Mutations in a minibinder against the Holliday junction resolvase RusA

The target was the Holliday junction resolvase RusA, a prophage-encoded endonuclease from Clostridia.

Target sequence: MKLIIQDIPPSNNKFMGRGTRYIQSIQYQEEKTKWEWLVKSALGRRSVNHIEKATVKITYYFKDRRRRDPDNYSGKFILDGLVRANILKDDSFSNIDLVLIGEYDKENPRTEIEIQEATKC

Starting binder sequence: EPLVVADSRITEEELAALVDSYPPGRPVAVLVVARGPREARRADRTAARFARRHPEVELRVFPGTDGSRTYLYLRRAPQ

Predicted complex (target, then binder):
């Protein structure tokens, strides 16, 4: 399945070394809630099967070509959103293979999420 | 519970009609994404007007990068 979200999660650095731990925790929880709703929105009315094993490919289309490190765009808000939306059973190493790709698209910055259920033999 | 995606240019009247198309007491969620500052300014005006006239609907506003904003309008079930 493919989900398209017209936003990109903030860098993980946004939640580090700023303000008190309490304020950072609130901002982090708000971002998690936002991405849960964005994922549910992109899913629409499609049925989900609570996928137990999958490859999850996240492609970020950034509006500019600034240097961005993959570990700051690890996909944690997206993966948590996929679990909270019942698309994935869990986001652990035993459940998913994660692929992170950075691209450039000034005209349409966005996040594309491709989820391929593991084939049972 | 229904989740509906609405255009960032939705008016207060259109948003009210959308919410009211669901029976009273049924929970409904409407999501609006404004992709930049100009869309966000328009969507903010709609949100302010709607919030004044519909206090029973919870509004959550999530800032994004580059002046984008996400608006979540929640009508919950009674209780």
């Amino acid at each position: 399945m493919k989900l398209i979200i017209q936003d990109i999660p903030p860098s993980n650095n946004k939640f580090m070394g700023r303000g008190t731990r309490y304020i950072q925790s609130i901002q982090y929880q708000e971002e998690k809630t936002k991405w849960e709703w964005l994922v549910k929105s992109a899913l629409g009315r499609r049925s989900v099967n609570h996928i137990e094993k999958a490859t999850v490919k996240i492609t970020y289309y950034f509006k500019d070509r600034r240097r961005r490190d993959p570990d700051n765009y690890s996909g944690k808000f997206i993966l948590d959103g996929l679990v909270r939306a019942n698309i994935l059973k869990d986001d652990s190493f035993s459940n998913i293979d994660l692929v992170l790709i950075g691209e450039y698209d000034k005209e349409n910055p966005r996040t594309e999420i491709e989820i391929q259920e593991a084939t049972k033999c | 519970e229904p989740l509906v995606v609405a255009d960032s240019r939705i008016t207060e009247e259109e948003l009210a009609a959308l919410v009211d198309s669901y029976p009273p007491g049924r929970p409904v969620a409407v999501l609006v994404v404004a992709r930049g500052p100009r869309e966000a300014r328009r969507a903010d005006r709609t949100a302010a007007r709607f919030a004044r006239r519909h206090p029973e609907v919870e509004l959550r506003v999530f800032p994004g990068t580059d002046g984008s904003r996400t608006y979540l309008y929640l009508r919950r079930a009674p209780q």

All structures and binding changes here reflect a model's prediction of each variant's interface, not measurements.

1. The mutation L72→Q, in strand 4 of the binder, decreased predicted affinity relative to the starting design. L72 had rested against the target's W37, whereas the glutamine variant could not be placed reliably on the target. A polar amide was probably a poor substitute for leucine against that large aromatic ring. The starting design remained the running best.

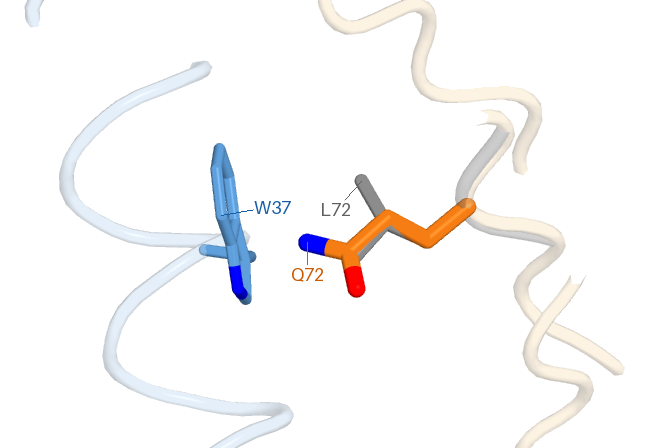
L72→Q overlaid on the earlier design's pose near target W37, with the old side chain gray, the new one orange and the target blue. Throughout, dashed lines are the polar contacts of just the one model drawn; the description keeps to bonds found in a majority of the models.

2. E1→Q, at the binder's N-terminus, left predicted affinity about the same. Both side chains only grazed target W37, so the charge appeared to matter little there. Elsewhere, binder F62 picked up a contact with target E30, while binder L31 lost its contact with W37. The mutation was not kept.

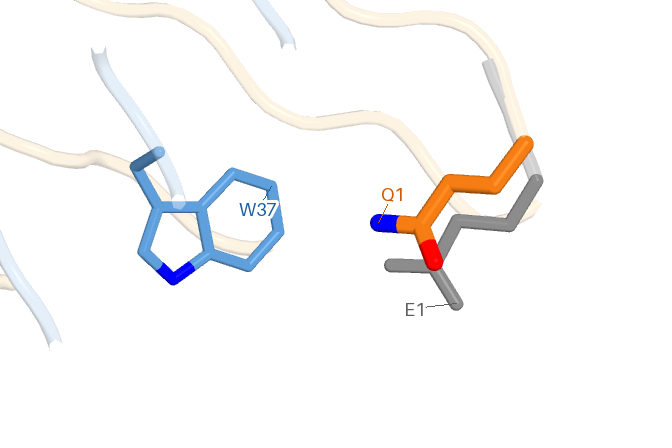
The binder's E1→Q mutation, shown with target W37.

3. With F62→W in strand 3, the design came out far ahead in the prediction. Phenylalanine had lain against the target's helical residues T33 and K34. Tryptophan kept those contacts and also packed against target E30 and hydrogen-bonded to it. Its larger ring carries an NH donor that phenylalanine lacks, a plausible source of the gain. Binder R60 also formed a salt bridge with E30, while binder L74 lost contact with target W37. This design became the running best.

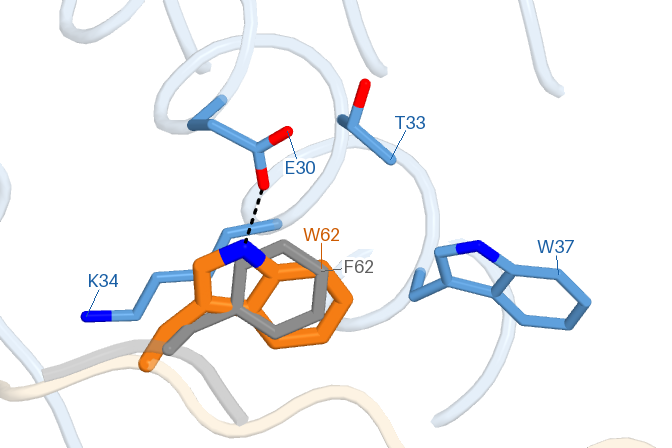
F62→W with target residues E30, T33, K34 and W37.

4. The loop mutation R35→Y had a negative predicted effect. Arginine had hydrogen-bonded to the target's Q6 and N108, and tyrosine still leaned on Q6 but made neither bond. A long, flexible side chain with several donors seemed better able to bridge these polar loop residues than a rigid ring with one hydroxyl. R35 was retained.

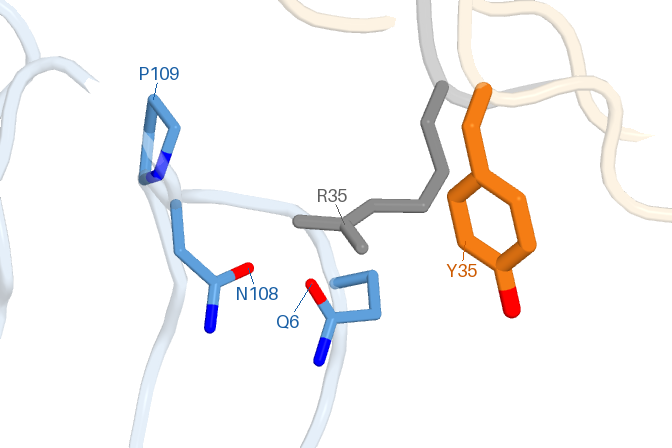
R35→Y beside the target's Q6, N108 and P109.

5. L3→E, in strand 1, came out about level with the running best in the prediction. Leucine had touched target W37, K40 and S41. Glutamate kept the contacts with W37 and K40 and added a salt bridge to K40, but gave up S41. Binder V5 and L31 gained contacts with S41, and binder V33 with target Q6. The new interactions may only have offset the cost of putting a charge where leucine had been, and the mutation was not carried forward.

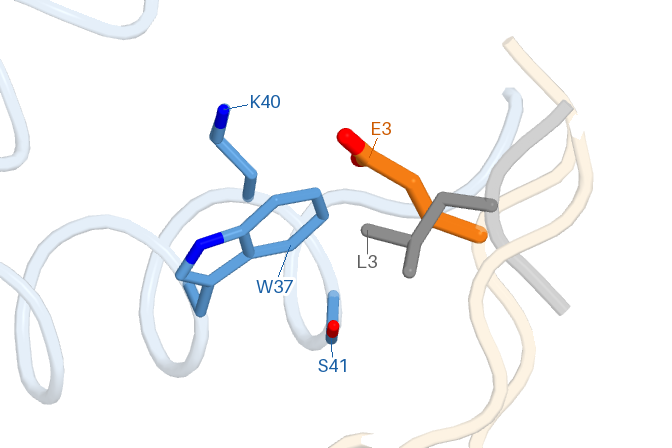
L3→E with W37, K40 and S41 of the target.

6. A design combining A29→L in strand 2 with W62→Y in strand 3 underperformed by a wide margin in silico. In the running best, A29 sat against target W37, and W62 engaged target E30, T33 and K34. The variant had no dependable binding geometry. Leucine might have crowded W37, or tyrosine might have fitted the tryptophan's site poorly, but neither mutation was tested alone. Both were dropped.

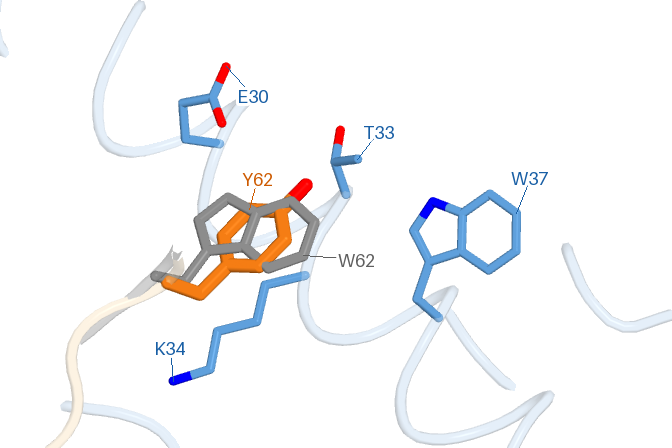
W62→Y overlaid on the earlier design's pose, with target E30, T33, K34 and W37.

7. W62→K and P63→D, neighbors in strand 3, together caused a large decrease in predicted affinity. W62 had supplied ring packing and a hydrogen bond to target E30, and P63 had made a backbone hydrogen bond to target K34. The variant's position on the target was uncertain. Losing the broad ring or proline's backbone restraint could each have contributed, even though the new charges looked complementary to E30 and K34. The running best was unchanged.

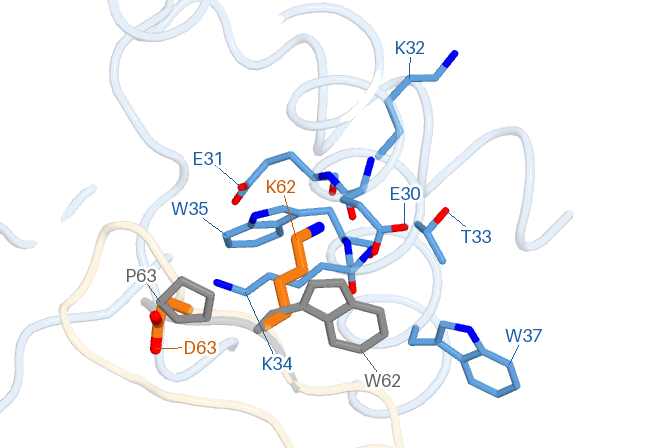
W62→K and P63→D overlaid on the earlier design's pose, with target residues E30 through W35 and W37.

8. The predicted effect of G64→W, also in strand 3, was strongly negative. Glycine had only brushed target D7 and K34, and with tryptophan no trustworthy arrangement of the complex emerged. The strand may have passed too close to the target to admit a side chain, or needed a backbone conformation that glycine adopts most easily. G64 stayed.

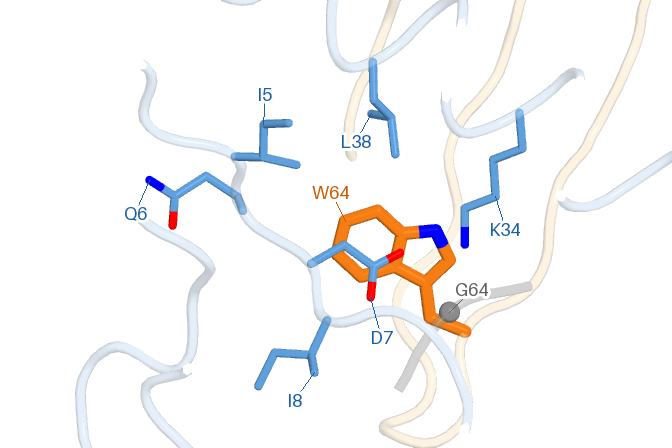
G64→W overlaid on the earlier design's pose, among target I5, Q6, D7, I8, K34 and L38.

9. Pairing W62→F with G64→A put the design far behind in the prediction, and neither mutation was kept. Its contacts could not be assigned with confidence. Returning to phenylalanine undid the large gain of design 3, which could by itself account for the drop. However, the starting design had a well-defined placement and differed from this one only at position 64, suggesting that even a methyl group was poorly tolerated there.

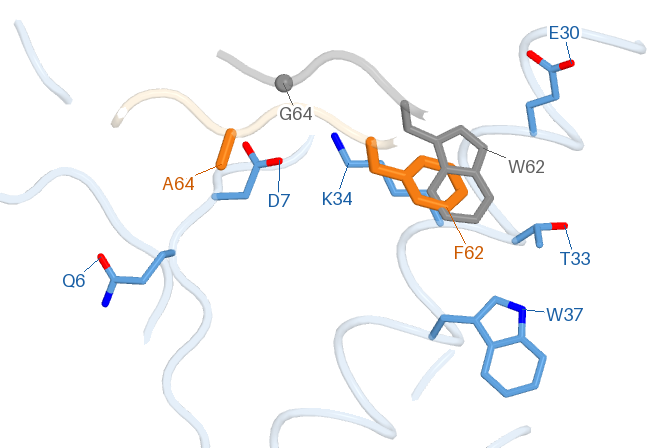
W62→F and G64→A with target Q6, D7, E30, T33, K34 and W37.

10. Predicted affinity increased greatly with T65→I in strand 3. Threonine had hydrogen-bonded to target D7. Isoleucine made a backbone hydrogen bond to D7 and nestled against D7, I8 and P109, all in target loops. The larger nonpolar side chain probably benefited from the hydrophobic surface of I8 and P109, while the backbone preserved a polar link. This design became the running best, carrying W62 and I65.

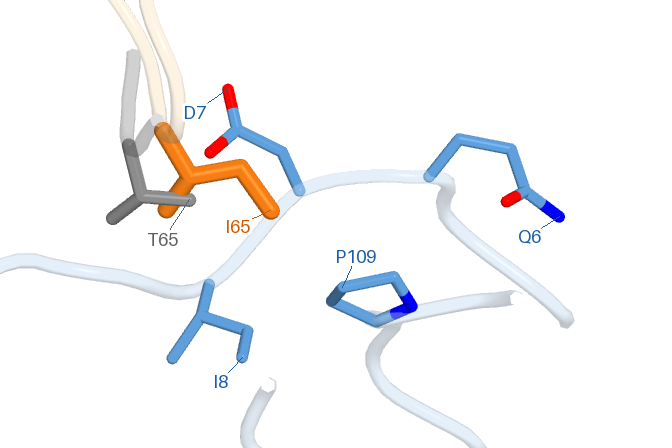
T65→I beside target Q6, D7, I8 and P109.

11. The design with R26→E in a loop and V33→L in strand 2 outperformed the running best in silico. Binder position 26 made no consistent contact with the target as either residue. V33 had been at the edge of contact with target L38, whereas the longer leucine packed against target Q6. That added reach was the more visible explanation, but an indirect effect of the charge reversal could not be excluded. Both mutations entered the running best.

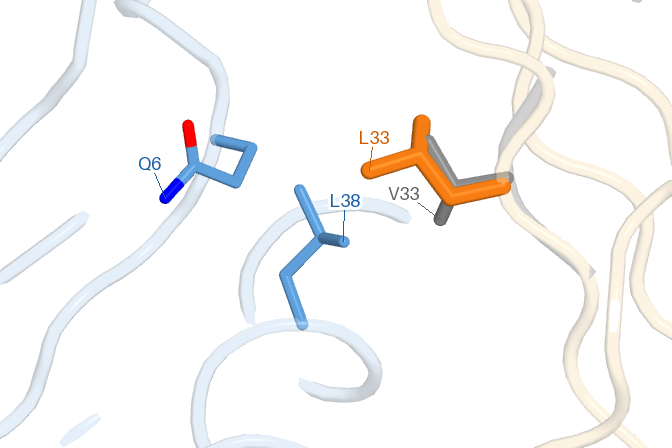
V33→L with the target's Q6 and L38.

12. W62→F in strand 3, together with D66→N in the following loop, decreased predicted affinity. Phenylalanine still lay against target E30, T33 and K34 but could not hydrogen-bond to E30. D66 had formed a salt bridge with target K63, while neutral asparagine merely skimmed K63 and P109. Binder L33 also lost its contact with target Q6, and binder R35 its hydrogen bond to target N108. This design alone could not apportion the decrease among those losses, and it was set aside.

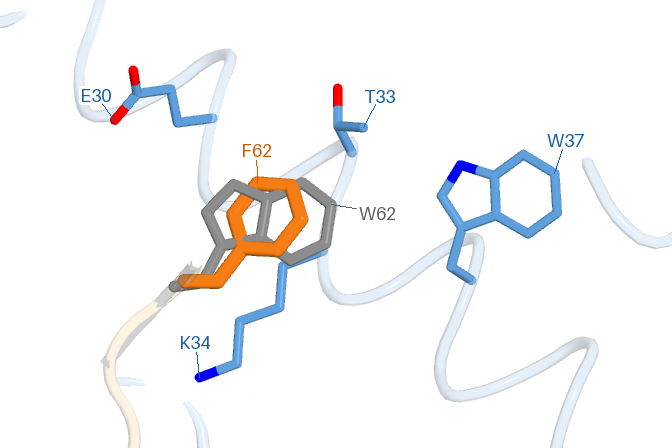
W62→F shown with target E30, T33, K34 and W37.

13. L72→W, in strand 4, came out behind in the prediction. Tryptophan packed against target W37 as leucine had, and binder E1 gained a contact with the same residue, so the contacts did not explain the decrease. Taken with design 1, the result suggested that a medium-sized aliphatic side chain suited this position better than a polar or bulky aromatic one. L72 was retained.

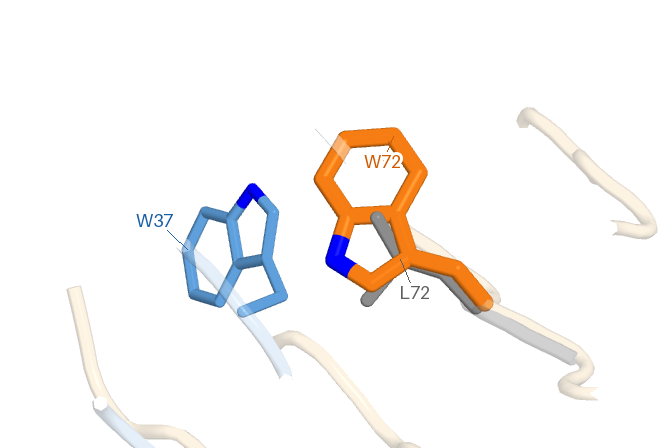
L72→W next to target W37.

14. On its own, W62→F had a negative predicted effect. Packing against target E30, T33 and K34 persisted, but the hydrogen bond to E30 disappeared, supporting the inference that the indole NH contributed to tryptophan's advantage. This mutation was therefore enough to produce a decrease like that of design 12. The losses at binder L33 and R35 did not recur, which tentatively linked them to D66→N. The running best kept W62.

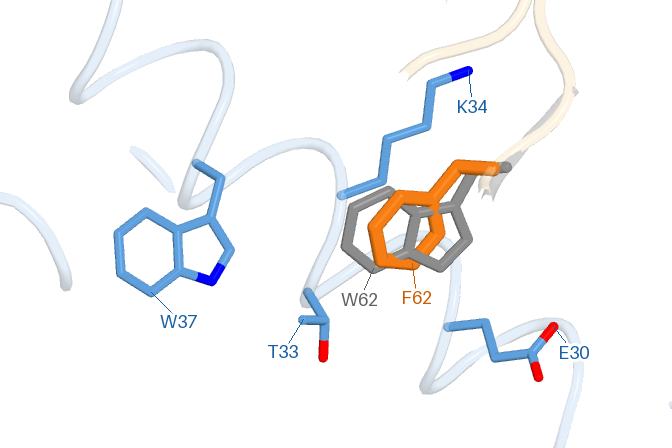
The W62→F mutation beside E30, T33, K34 and W37 of the target.

15. R60→H, in strand 3, made little difference to predicted affinity. Arginine's salt bridge with target E30 was lost, and histidine found no lasting contact in its place. The bridge apparently contributed little, as is common when ion pairs compete with water. The mutation was not adopted.

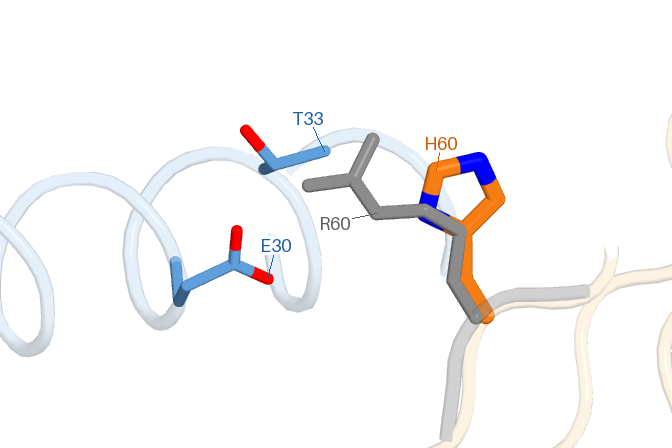
R60→H with target E30 and T33.

16. Combining I65→V in strand 3 with L72→P in strand 4 sharply decreased predicted affinity. I65 had contacted target D7, I8 and P109, and L72 had contacted target W37, but the prediction settled on no reliable placement for the variant. Proline lacks a backbone NH and often disrupts strands, making it a likely cause, although the shorter valine could also have weakened packing. The two effects were not separated, and neither mutation was kept.

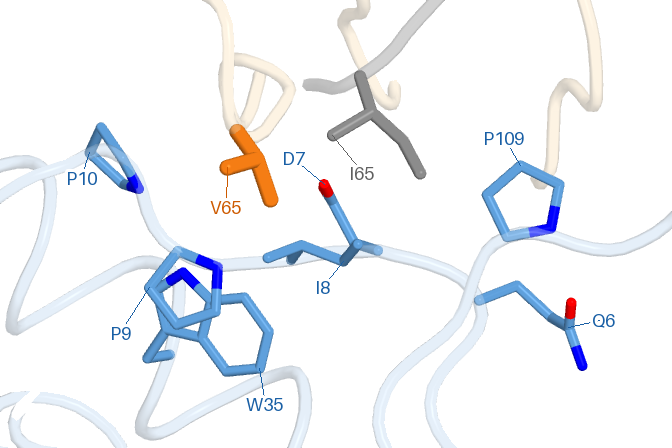
I65→V overlaid on the earlier design's pose, with target residues including Q6, D7, I8 and P109.

17. The loop mutation D66→E performed about as well as the running best in silico. Both acidic residues lay against target K63 and formed a salt bridge with it, suggesting that the flexible lysine and the binder loop could accommodate an extra methylene group. D66 remained in place.

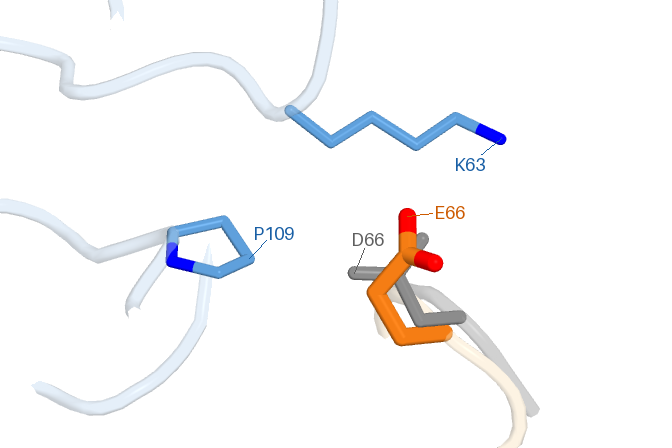
D66→E near target K63 and P109.

The best design overall was design 11, which carried R26→E, V33→L, F62→W and T65→I. It came out far ahead of the starting design in the prediction, and its interface was modelled with confidence.

Final binder sequence: EPLVVADSRITEEELAALVDSYPPGEPVAVLVLARGPREARRADRTAARFARRHPEVELRVWPGIDGSRTYLYLRRAPQ

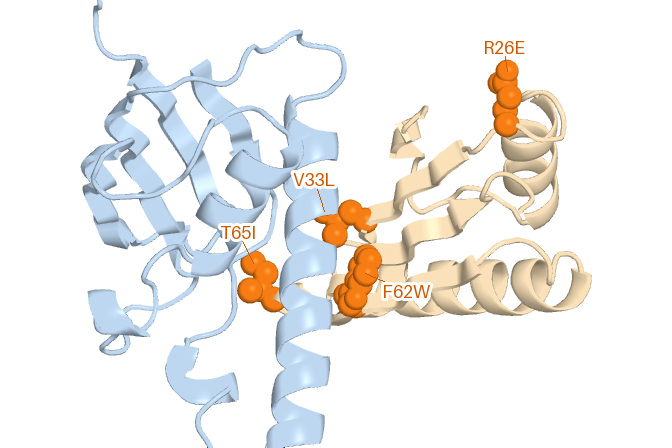
The whole final complex, with the target pale blue, the binder pale orange and side chains that differ from the start as orange spheres.

Against this target, the predictions favored a binder whose strand 3 engaged both the helix containing target E30, T33 and K34 and the loops containing target D7, I8 and P109. The largest predicted gains came from tryptophan at binder position 62, which combined ring packing with a hydrogen bond to E30, and isoleucine at 65, which brought nonpolar bulk to the loops. Between them, binder P63 supplied a backbone hydrogen bond, and glycine was preferred at 64 despite its scant contacts.

Around that strand, the favored design met target W37 with the nonpolar binder residues L3, A29 and L72, although glutamate was tolerated at position 3. Binder R35 hydrogen-bonded to target Q6 and N108, with binder L33 also against Q6. Either acidic residue served at binder position 66 opposite target K63, while the salt bridge from binder R60 appeared dispensable. The predictions argued against phenylalanine at 62, a side chain at 64, tyrosine at 35, and glutamine or tryptophan at 72. Tyrosine or lysine at 62, leucine at 29, aspartate at 63, valine at 65, asparagine at 66 and proline at 72 appeared only in unfavorable pairs, so their individual costs remained uncertain.